Interviewer: The target is a TetR family transcriptional regulator from Pseudomonas: MAFDRTQQLEQALLAVIAAATKMGVSSDALCAEAVGGLMADRNWQWSLSEHKHGAADEIEEALTKYLLAGVAKSPPTYRESPLL

The starting antibody Fv, numbered sequentially along each chain: VH: EVQLQESGPSLVKPSQTLSLTCSVTGDSITSGRDSWIRKFPGNKLEYMGYILDGGLRAYHPSLKSRISITRDTSKNQYYLQLNSVTTEDTATYYCARIGRHYWGQGTSVTVSS VL: DIVLTQSPATLSVTPGDSVSLSCRASQSFMSFVHWYQQKSHESPRLLIKYISSRMSGIPSRFSGSGSGTDFTLSINSVETEDFGMYFCQQSYAPLYTFGGGTKLEIK

Here is the predicted structure of the unmutated complex.
């Protein structure tokens, strides 16, 4: 089903973001670099210009979900998200 | 074509609850960032909050004790409740699906005795 | 939380002038800056997404640029339909915020 694949792709994207953060790469820097690459048409062989806005929008939404879930599970003391 | 439309009261008394509905037509709301934004007198915009799938919510810190955003996908609607309103809550209220670039036309709400 | 500071608060110009509107962020967040226009009695309209990407139907006289904490919306040769409010908005942090706005008005 199309919606199952959409959910699977979103979960895969979130897992990649989470794994990068565990490896010491800021989730915001990761996603910003990816969006910047899509907007700048960095000549990635798989990247198509007609999909750049849609792909960037999915990255933006995934980053939002990742950060919001992290904020909701933070310790009682206020801390910034793993963005930093 | 996708349209969002706000509905609810235009006048609410202080201390009451403001309840607004956003009705979405032309597309199904099954996910996304279903948002409420308000514009104060003086042309300042405030992002009040949004709801995501999975029950995740984000609310403006000054509102978090009295705001609730909920969604009913079977009705293709989402809702704002703002408790204990004061005259400082007088604003034009917009529903929006930011990731999809759609905004309602806005509804003016006055909080007055 | 991220504060977006827009300047100037008001910009008075004659049609045909070229202008630049500033948005400064309290933290660096790079790609997640967007620009909206709001004319009197209208809903906000998305002009530019991800710093510099113009939305379909937006005239080429609008352009966006910037990096780090400093972002700019440029309008080359302002037309009479361009007067109104302009807002930057960030979608980097979960608590999205708007800048305070710049009013573009006729001189």
């Amino acid at each position: 089903m199309a919606f199952d694949r959409t959910q699977q792709l979103e979960q895969a994207l979130l897992a990649v973001i989470a794994a990068a953060t565990k490896m010491g790469v800021s989730s915001d820097a990761l996603c910003a670099e990816a969006v910047g690459g899509l907007m700048a048409d960095r000549n990635w062989q798989w990247s198509l210009s007609e999909h750049k806005h849609g792909a960037a929008d999915e990255i933006e939404e995934a980053l939002t979900k990742y950060l919001l879930a992290g904020v909701a599970k933070s310790p009682p003391t206020y801390r910034e998200s793993p963005l930093l | 074509e996708v349209q969002l439309q706000e509905s609810g009261p235009s006048l609410v008394k202080p201390s009451q609850t403001l309840s607004l509905t956003c009705s979405v037509t032309g597309d199904s709301i099954t996910s996304g960032r279903d948002s409420w934004i308000r514009k104060f007198p003086g042309n300042k915009l405030e992002y009040m909050g949004y709801i995501l799938d999975g029950g995740l919510r984000a609310y403006h810190p000054s509102l978090k004790s009295r705001i609730s955003i909920t969604r009913d996908t079977s009705k293709n609607q989402y809702y704002l409740q703002l408790n204990s309103v004061t005259t400082e809550d007088t604003a034009t209220y917009y529903c929006a699906r930011i990731g999809r670039h759609y905004w309602g036309q806005g509804t003016s709400v006055t909080v007055s005795s | 939380d991220i504060v977006l500071t827009q300047s100037p608060a008001t910009l008075s110009v004659t049609p045909g002038d070229s202008v630049s509107l500033s948005c400064r962020a309290s933290q660096s967040f790079m790609s997640f800056v967007h620009w909206y226009q709001q004319k009197s009695h209208e809903s906000p309209r998305l002009l530019i997404k991800y710093i510099s990407s113009r939305m379909s139907g937006i005239p080429s006289r609008f352009s966006g640029s910037g990096s780090g904490t400093d972002f700019t919306l440029s309008i080359n040769s302002v037309e009479t339909e361009d007067f109104g409010m302009y807002f930057c908005q960030q979608s980097y942090a979960p608590l999205y915020t708007f800048g305070g706005g710049t009013k573009l008005e006729i001189k």

Designer: Every structure and binding outcome here is computed, and none is measured.

Interviewer: What is the net effect on binding of heavy L56I?

Designer: Essentially none is predicted, so the parent stays. The pose shifts, but isoleucine rests against target L68 as leucine does, suggesting that either greasy side chain serves in this part of CDR-H2.

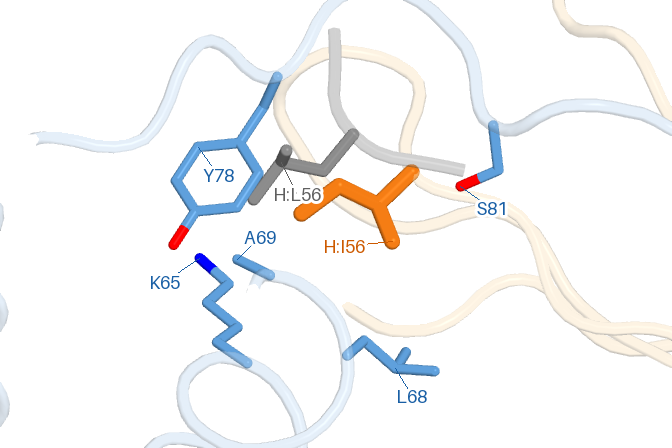
Heavy L56I near target K65 and L68, with the old side chain gray, the new one orange and target residues blue. Each close-up shows one of several predicted models, with close polar atoms joined by dashes; some don't hold up in repeat predictions, and the text doesn't count them.

Interviewer: Would you expect heavy G32Y + light F32Y + light R54N to destabilise the complex?

Designer: Yes, it is likely destabilised, and the variant has no reliable pose. In the parent, light F32 lies against target C31, A32, V35, E60 and L63, where an added hydroxyl may fit poorly. Heavy G32 and light R54 only graze the target, but any of the changes could be responsible.

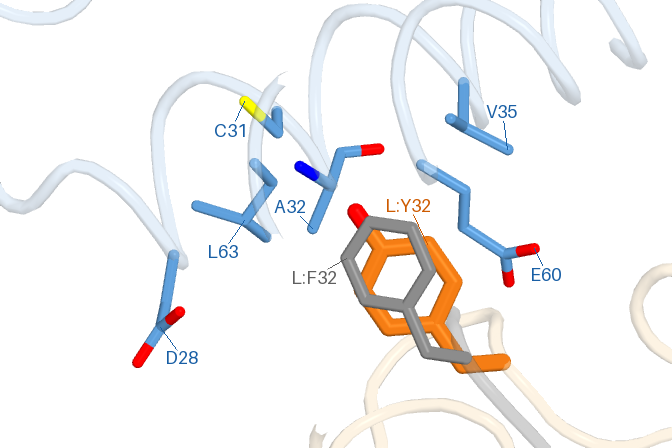
Light F32Y among target C31, A32, V35, E60 and L63.

Interviewer: Does heavy R100N + light K49Y + light P94F disrupt association?

Designer: Yes, severely in the prediction, with no dependable placement. Tyrosine cannot keep light K49's salt bridge to target D57, and phenylalanine may be too bulky where light P94 meets target L67 and L68. Heavy R100 has no stable contact in the parent. The effects cannot be separated.

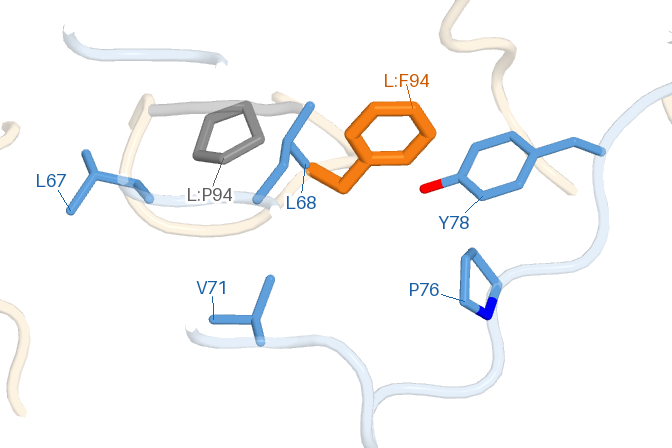
Light P94F beside target L67 and L68.

Interviewer: Does light S31N strengthen binding?

Designer: Yes, predicted binding strengthens, and this becomes the parent. Asparagine keeps serine's hydrogen bond to the backbone of target A32 and leans on A32 instead of V35. The pose shifts: heavy R100 pairs with target E58, light Y50 hydrogen-bonds to target E60, and light M55 meets target H53. The benefit may come partly from that resettling.

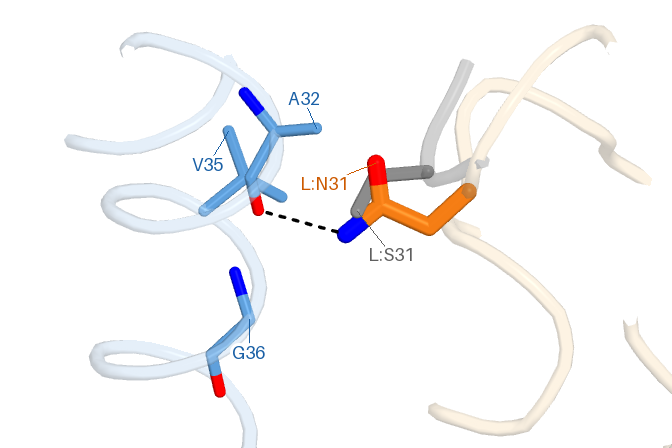
Light S31N beside target A32, V35 and G36.

Interviewer: Is heavy R100K + light F32W beneficial, detrimental or neutral?

Designer: Detrimental, by prediction. Lysine at heavy 100 loses the salt bridge to target E58. Tryptophan at light 32 keeps the ring's contacts and adds target V35, so touching more residues does not guarantee a gain. The lost bridge or the larger ring could be the cost.

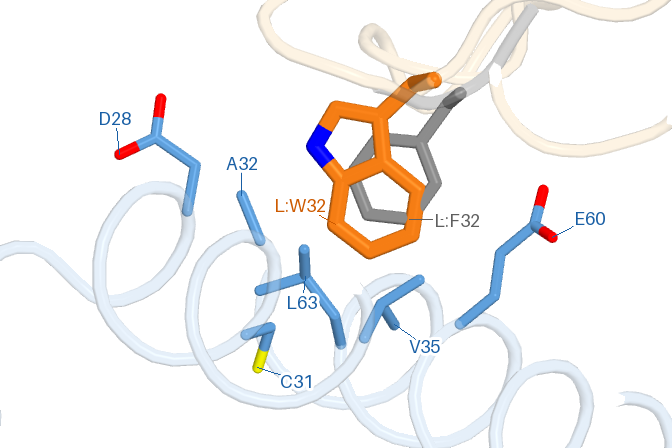
Light F32W among target C31, A32, V35, E60 and L63.

Interviewer: Would light H34F outcompete the parent?

Designer: No, it is expected to lose. The histidine only brushes target E60, and phenylalanine makes no lasting contact. Heavy R33 gains a salt bridge to target E60 but loses its hydrogen bond to T64. I infer that a polar side chain suits the neighbourhood of this carboxylate better.

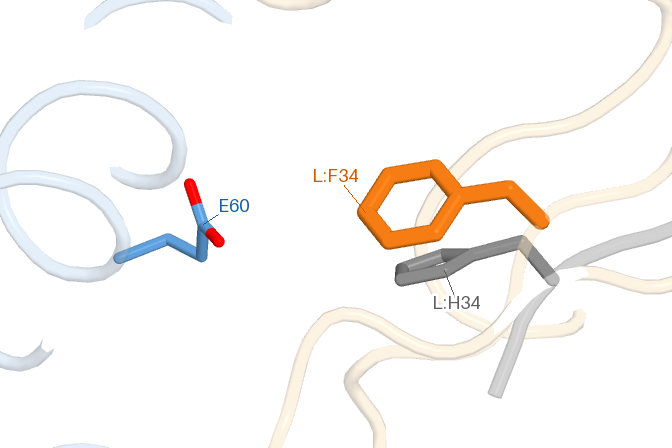
Light H34F near target E60.

Interviewer: What does heavy L52Q + light F32H + light K49R do to binding overall?

Designer: It brings a large predicted loss and no trustworthy pose. Heavy L52, which rests on target K65, and light F32, on the patch around target A32 and L63, both turn polar, possibly weakening their packing. Arginine keeps light K49's charge, but whether it still pairs with target D57 is unknown.

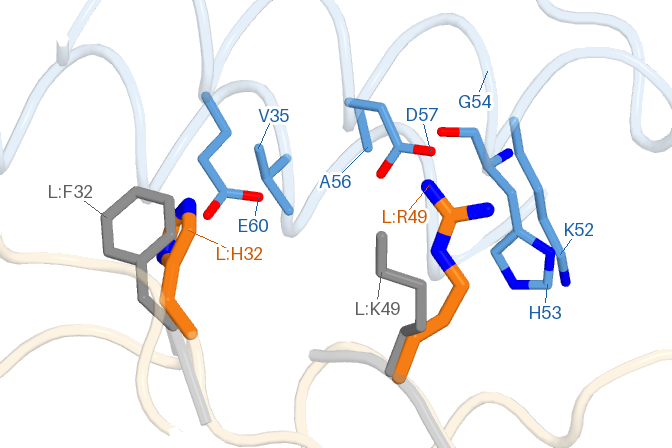
Light F32H and K49R laid onto the parent's pose, near target V35, D57 and E60.

Interviewer: Should heavy D53W + light N31H + light Y50R destabilise the complex?

Designer: Yes, likely by a lot, and the variant cannot be placed with confidence. It removes heavy D53's salt bridge to target K65 and replaces the asparagine bonded to target A32. It also removes light Y50, which covers target V35, M39 and A56 while hydrogen-bonding to D57 and E60. Arginine suits those acids in charge but may not replace the ring.

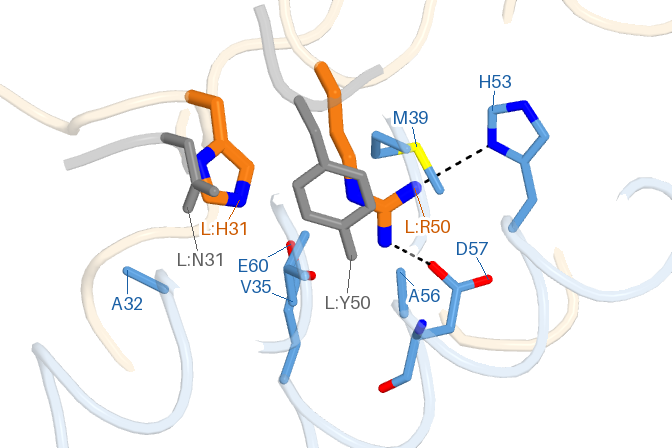
Light Y50R and N31H near target A32, V35, M39, D57 and E60.

Interviewer: Is association disrupted by heavy R100W + light M30I + light P94V?

Designer: Yes, it is modelled as weaker. Heavy 100 loses its bridge to target E58, light 30 keeps target D28 and A32 but drops A29, and light 94 keeps target L68 but drops L67. In the shifted pose, light F32 also leaves target C31 and A32. Several small losses may add up.

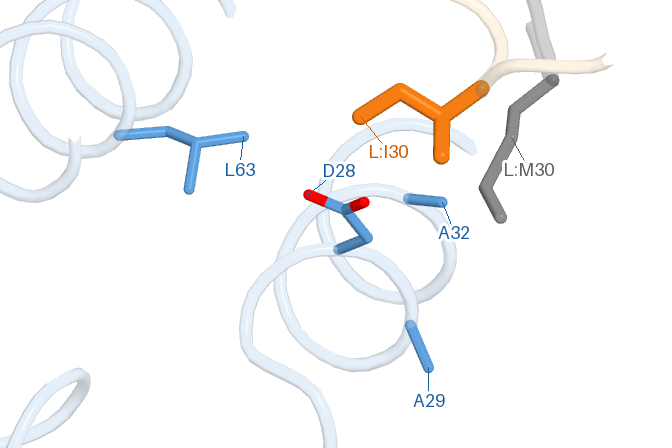
Light M30I near target D28, A29 and A32.

Interviewer: Is binding stronger with heavy L52H + light Y50E + light R54Y?

Designer: No, predicted binding is far weaker, and no credible pose emerges. Glutamate at light 50 would trade the ring for a negative charge beside target D57 and E60, a plausible repulsion. The changes to heavy L52, on target K65, and light R54, at the fringe near target H53, may contribute too.

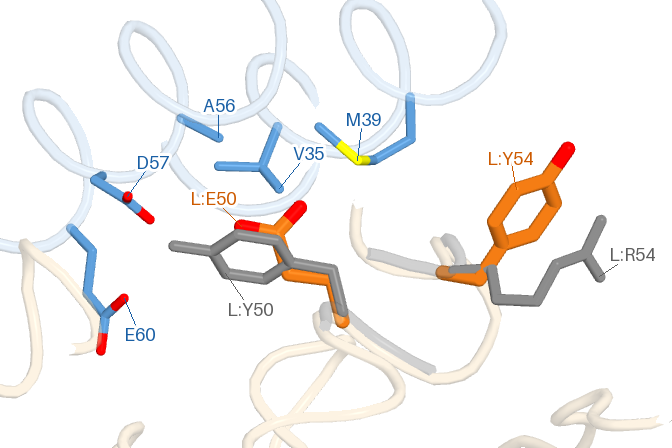
Light Y50E and R54Y laid onto the parent's pose, near target V35, M39, D57 and E60.

Interviewer: How would you label light Y96R?

Designer: Beneficial in the prediction, and it is carried forward. In the parent, this CDR-L3 tyrosine hydrogen-bonds to target E60, whereas arginine bonds to and lies against target T64. Heavy R33 gains a salt bridge to target E61, and light K49 gains one to target E60. Extra positive charge probably suits this acidic stretch of helix.

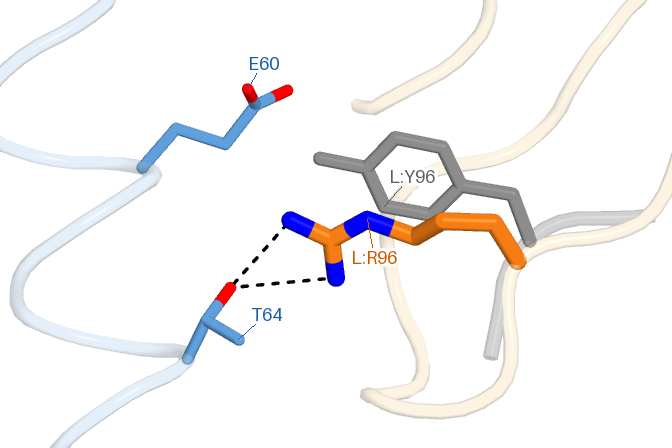
Light Y96R beside target E60 and T64.

Interviewer: Would heavy D53S + heavy R57L beat the parent for the target?

Designer: Yes, it is predicted to win, and it becomes the parent. Heavy D53 pairs with target K65 but sits near the like-charged target E10. Serine hydrogen-bonds to target E10, E61 and K65, so relief of repulsion may outweigh the lost salt bridge. Heavy 57 stays peripheral, though neither change is tested alone.

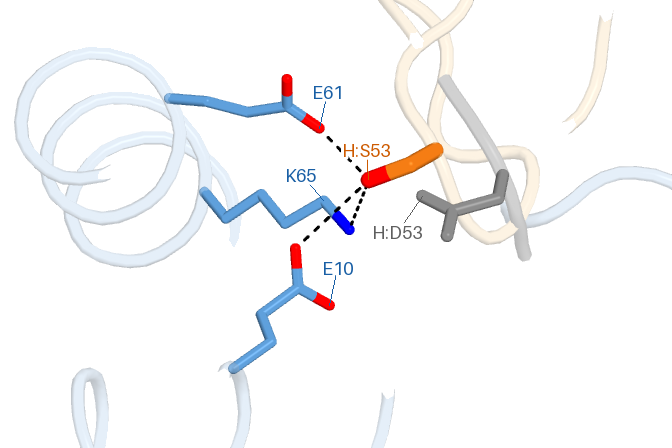
Heavy D53S near target E10, E61 and K65, with the old binder laid onto the new pose.

Interviewer: What is the net effect of light Y50S?

Designer: A large predicted loss, leaving no reliable pose. Serine keeps a hydroxyl, but is probably too short to cover target V35, M39 and A56 or to bond to D57 and E60 as tyrosine does. As a lone change, it shows how much the modelled complex depends on this CDR-L2 tyrosine.

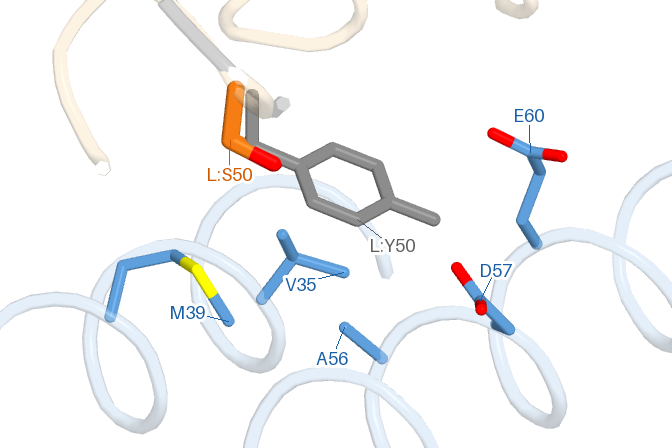
Light Y50S laid onto the parent's pose, near target V35, M39, A56, D57 and E60.

Interviewer: Would you expect heavy L56Q + light M30F + light Y92L to destabilise the complex?

Designer: No, it is likely stabilised, and all three are kept. Phenylalanine at light 30 covers target D28, A29 and A32 as methionine does, perhaps more snugly. Leucine at light 92 still touches target D28 without the hydrogen bond, and glutamine at heavy 56 keeps target K65 but leaves L68. Light F32 gains target V35, while heavy S53 loses its bond to target E10. The contacts do not clearly explain the gain.

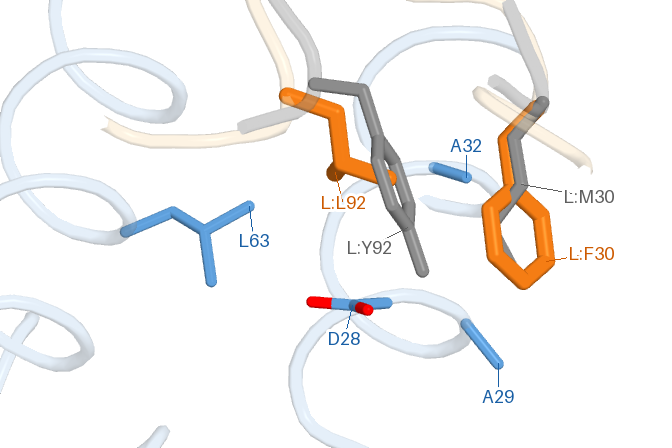
Light M30F and Y92L near target D28, A29, A32 and L63.

Interviewer: Does heavy L57M + light Y50I + light R96S disrupt association?

Designer: Yes, the predicted disruption is large. Isoleucine at light 50 still touches target V35 and M39 but loses all of tyrosine's hydrogen bonds. Serine at light 96 gives up the bond to target T64 and the salt bridge arginine now makes with E60. Heavy 57 remains marginal, so I suspect the lost polar contacts.

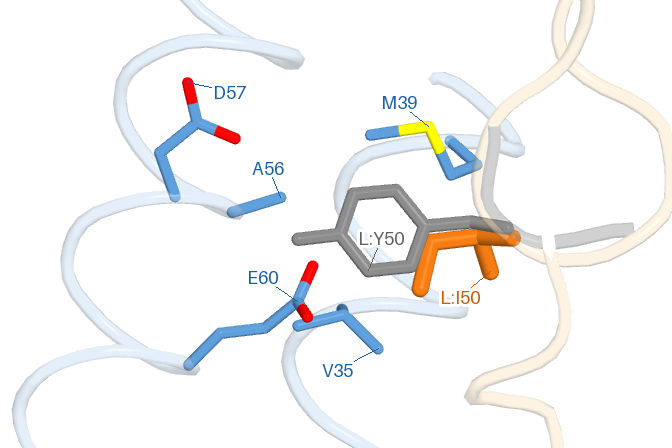
Light Y50I near target V35, M39, A56, D57 and E60.

Interviewer: Does light F30R + light F32L + light R54K strengthen binding?

Designer: No, computed binding is much weaker. Arginine at light 30 retains only target A32, and leucine at light 32 merely skims target E60 and L63, losing C31, A32 and V35. Light 54 grazes target H53 either way. The pose shifts, probably because CDR-L1 no longer fills that surface.

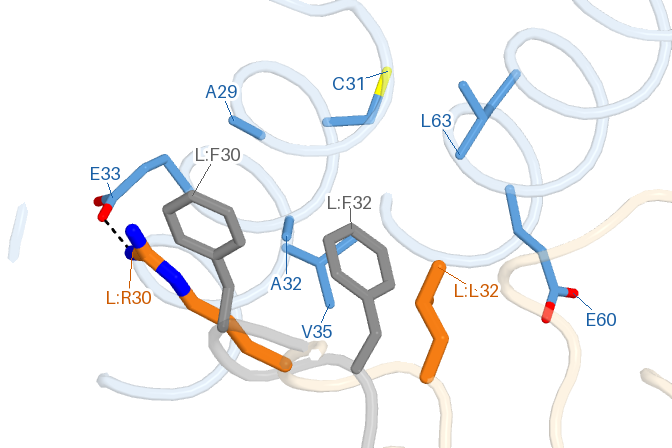
Light F32L and F30R near target A29, C31, A32, V35 and L63.

Interviewer: Which label fits heavy I98T + light A93S?

Designer: Neutral, as predicted, so the parent stays. Neither position holds a steady contact before or after. The pose shifts and heavy R100 gains a salt bridge to target E60, without an evident advantage.

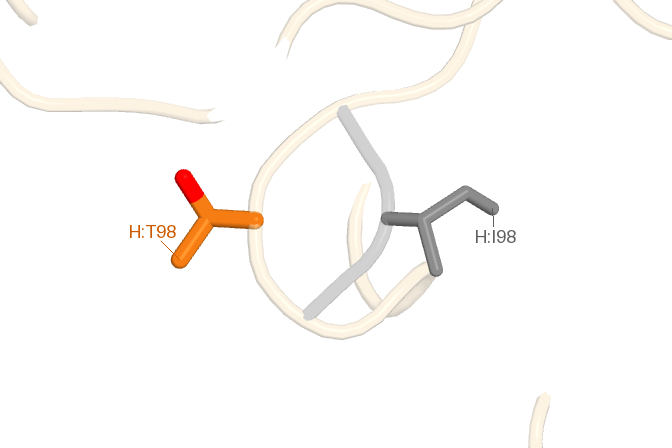
Heavy I98T, with no target residue close enough to be drawn.

Interviewer: Would heavy L52W + heavy G99N + light S91A outcompete the parent?

Designer: No, it would plausibly lose in the model. Tryptophan at heavy 52 adds target L68 to E61, T64 and K65, and asparagine at heavy 99 bonds to target E61. But light 91 loses its hydrogen bond to target E60, and in the shifted pose heavy S53 loses its bond to target K65. Those losses may outweigh the additions.

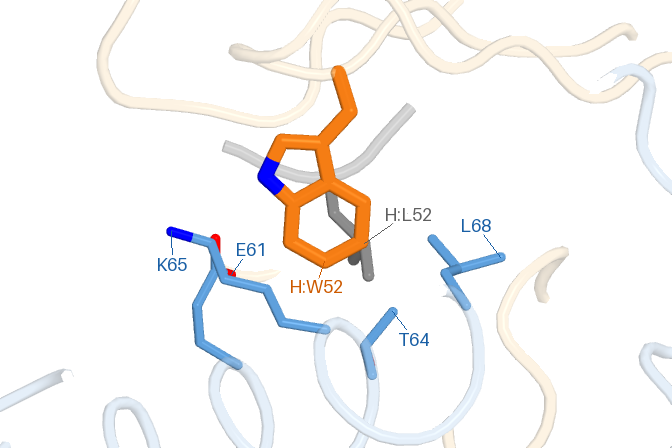
Heavy L52W beside target E61, T64, K65 and L68.

Interviewer: Which design comes out best?

Designer: The one carrying heavy D53S + L56Q + R57L and light M30F + S31N + Y92L + Y96R. It is predicted to bind far better than the start, with a confidently modelled interface.

Its sequence: VH: EVQLQESGPSLVKPSQTLSLTCSVTGDSITSGRDSWIRKFPGNKLEYMGYILSGGQLAYHPSLKSRISITRDTSKNQYYLQLNSVTTEDTATYYCARIGRHYWGQGTSVTVSS VL: DIVLTQSPATLSVTPGDSVSLSCRASQSFFNFVHWYQQKSHESPRLLIKYISSRMSGIPSRFSGSGSGTDFTLSINSVETEDFGMYFCQQSLAPLRTFGGGTKLEIK

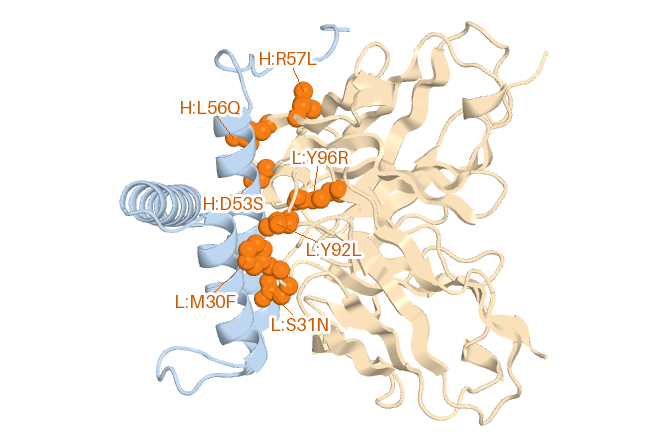
The final complex, with the target pale blue, the binder pale orange and side chains that differ from the start as orange spheres.

Interviewer: What does this target want from a binder?

Designer: The predictions favor rings over the target surface running from D28 to M39. The clearest case is tyrosine at light 50, which combines packing with hydrogen bonds to target D57 and E60. Phenylalanines at light 30 and 32 cover the neighbouring patch, though that evidence comes from combined changes, and asparagine at light 31 holds the backbone of target A32.

Around the target's acids, they favor positive charges and hydrogen-bond donors: light K49 for D57, and heavy R33, light R96 and light S91 for E60. A small neutral donor appears to suit heavy 53, between target E61 and K65. Heavy Y50, L52 and A58 and light P94 supply packing along target T64 to L68.

They argue against replacing light Y50 or putting phenylalanine at light 34. More tentatively, avoid acids facing the target's acids, swapping out light F32, and adding bulk while giving up existing polar contacts.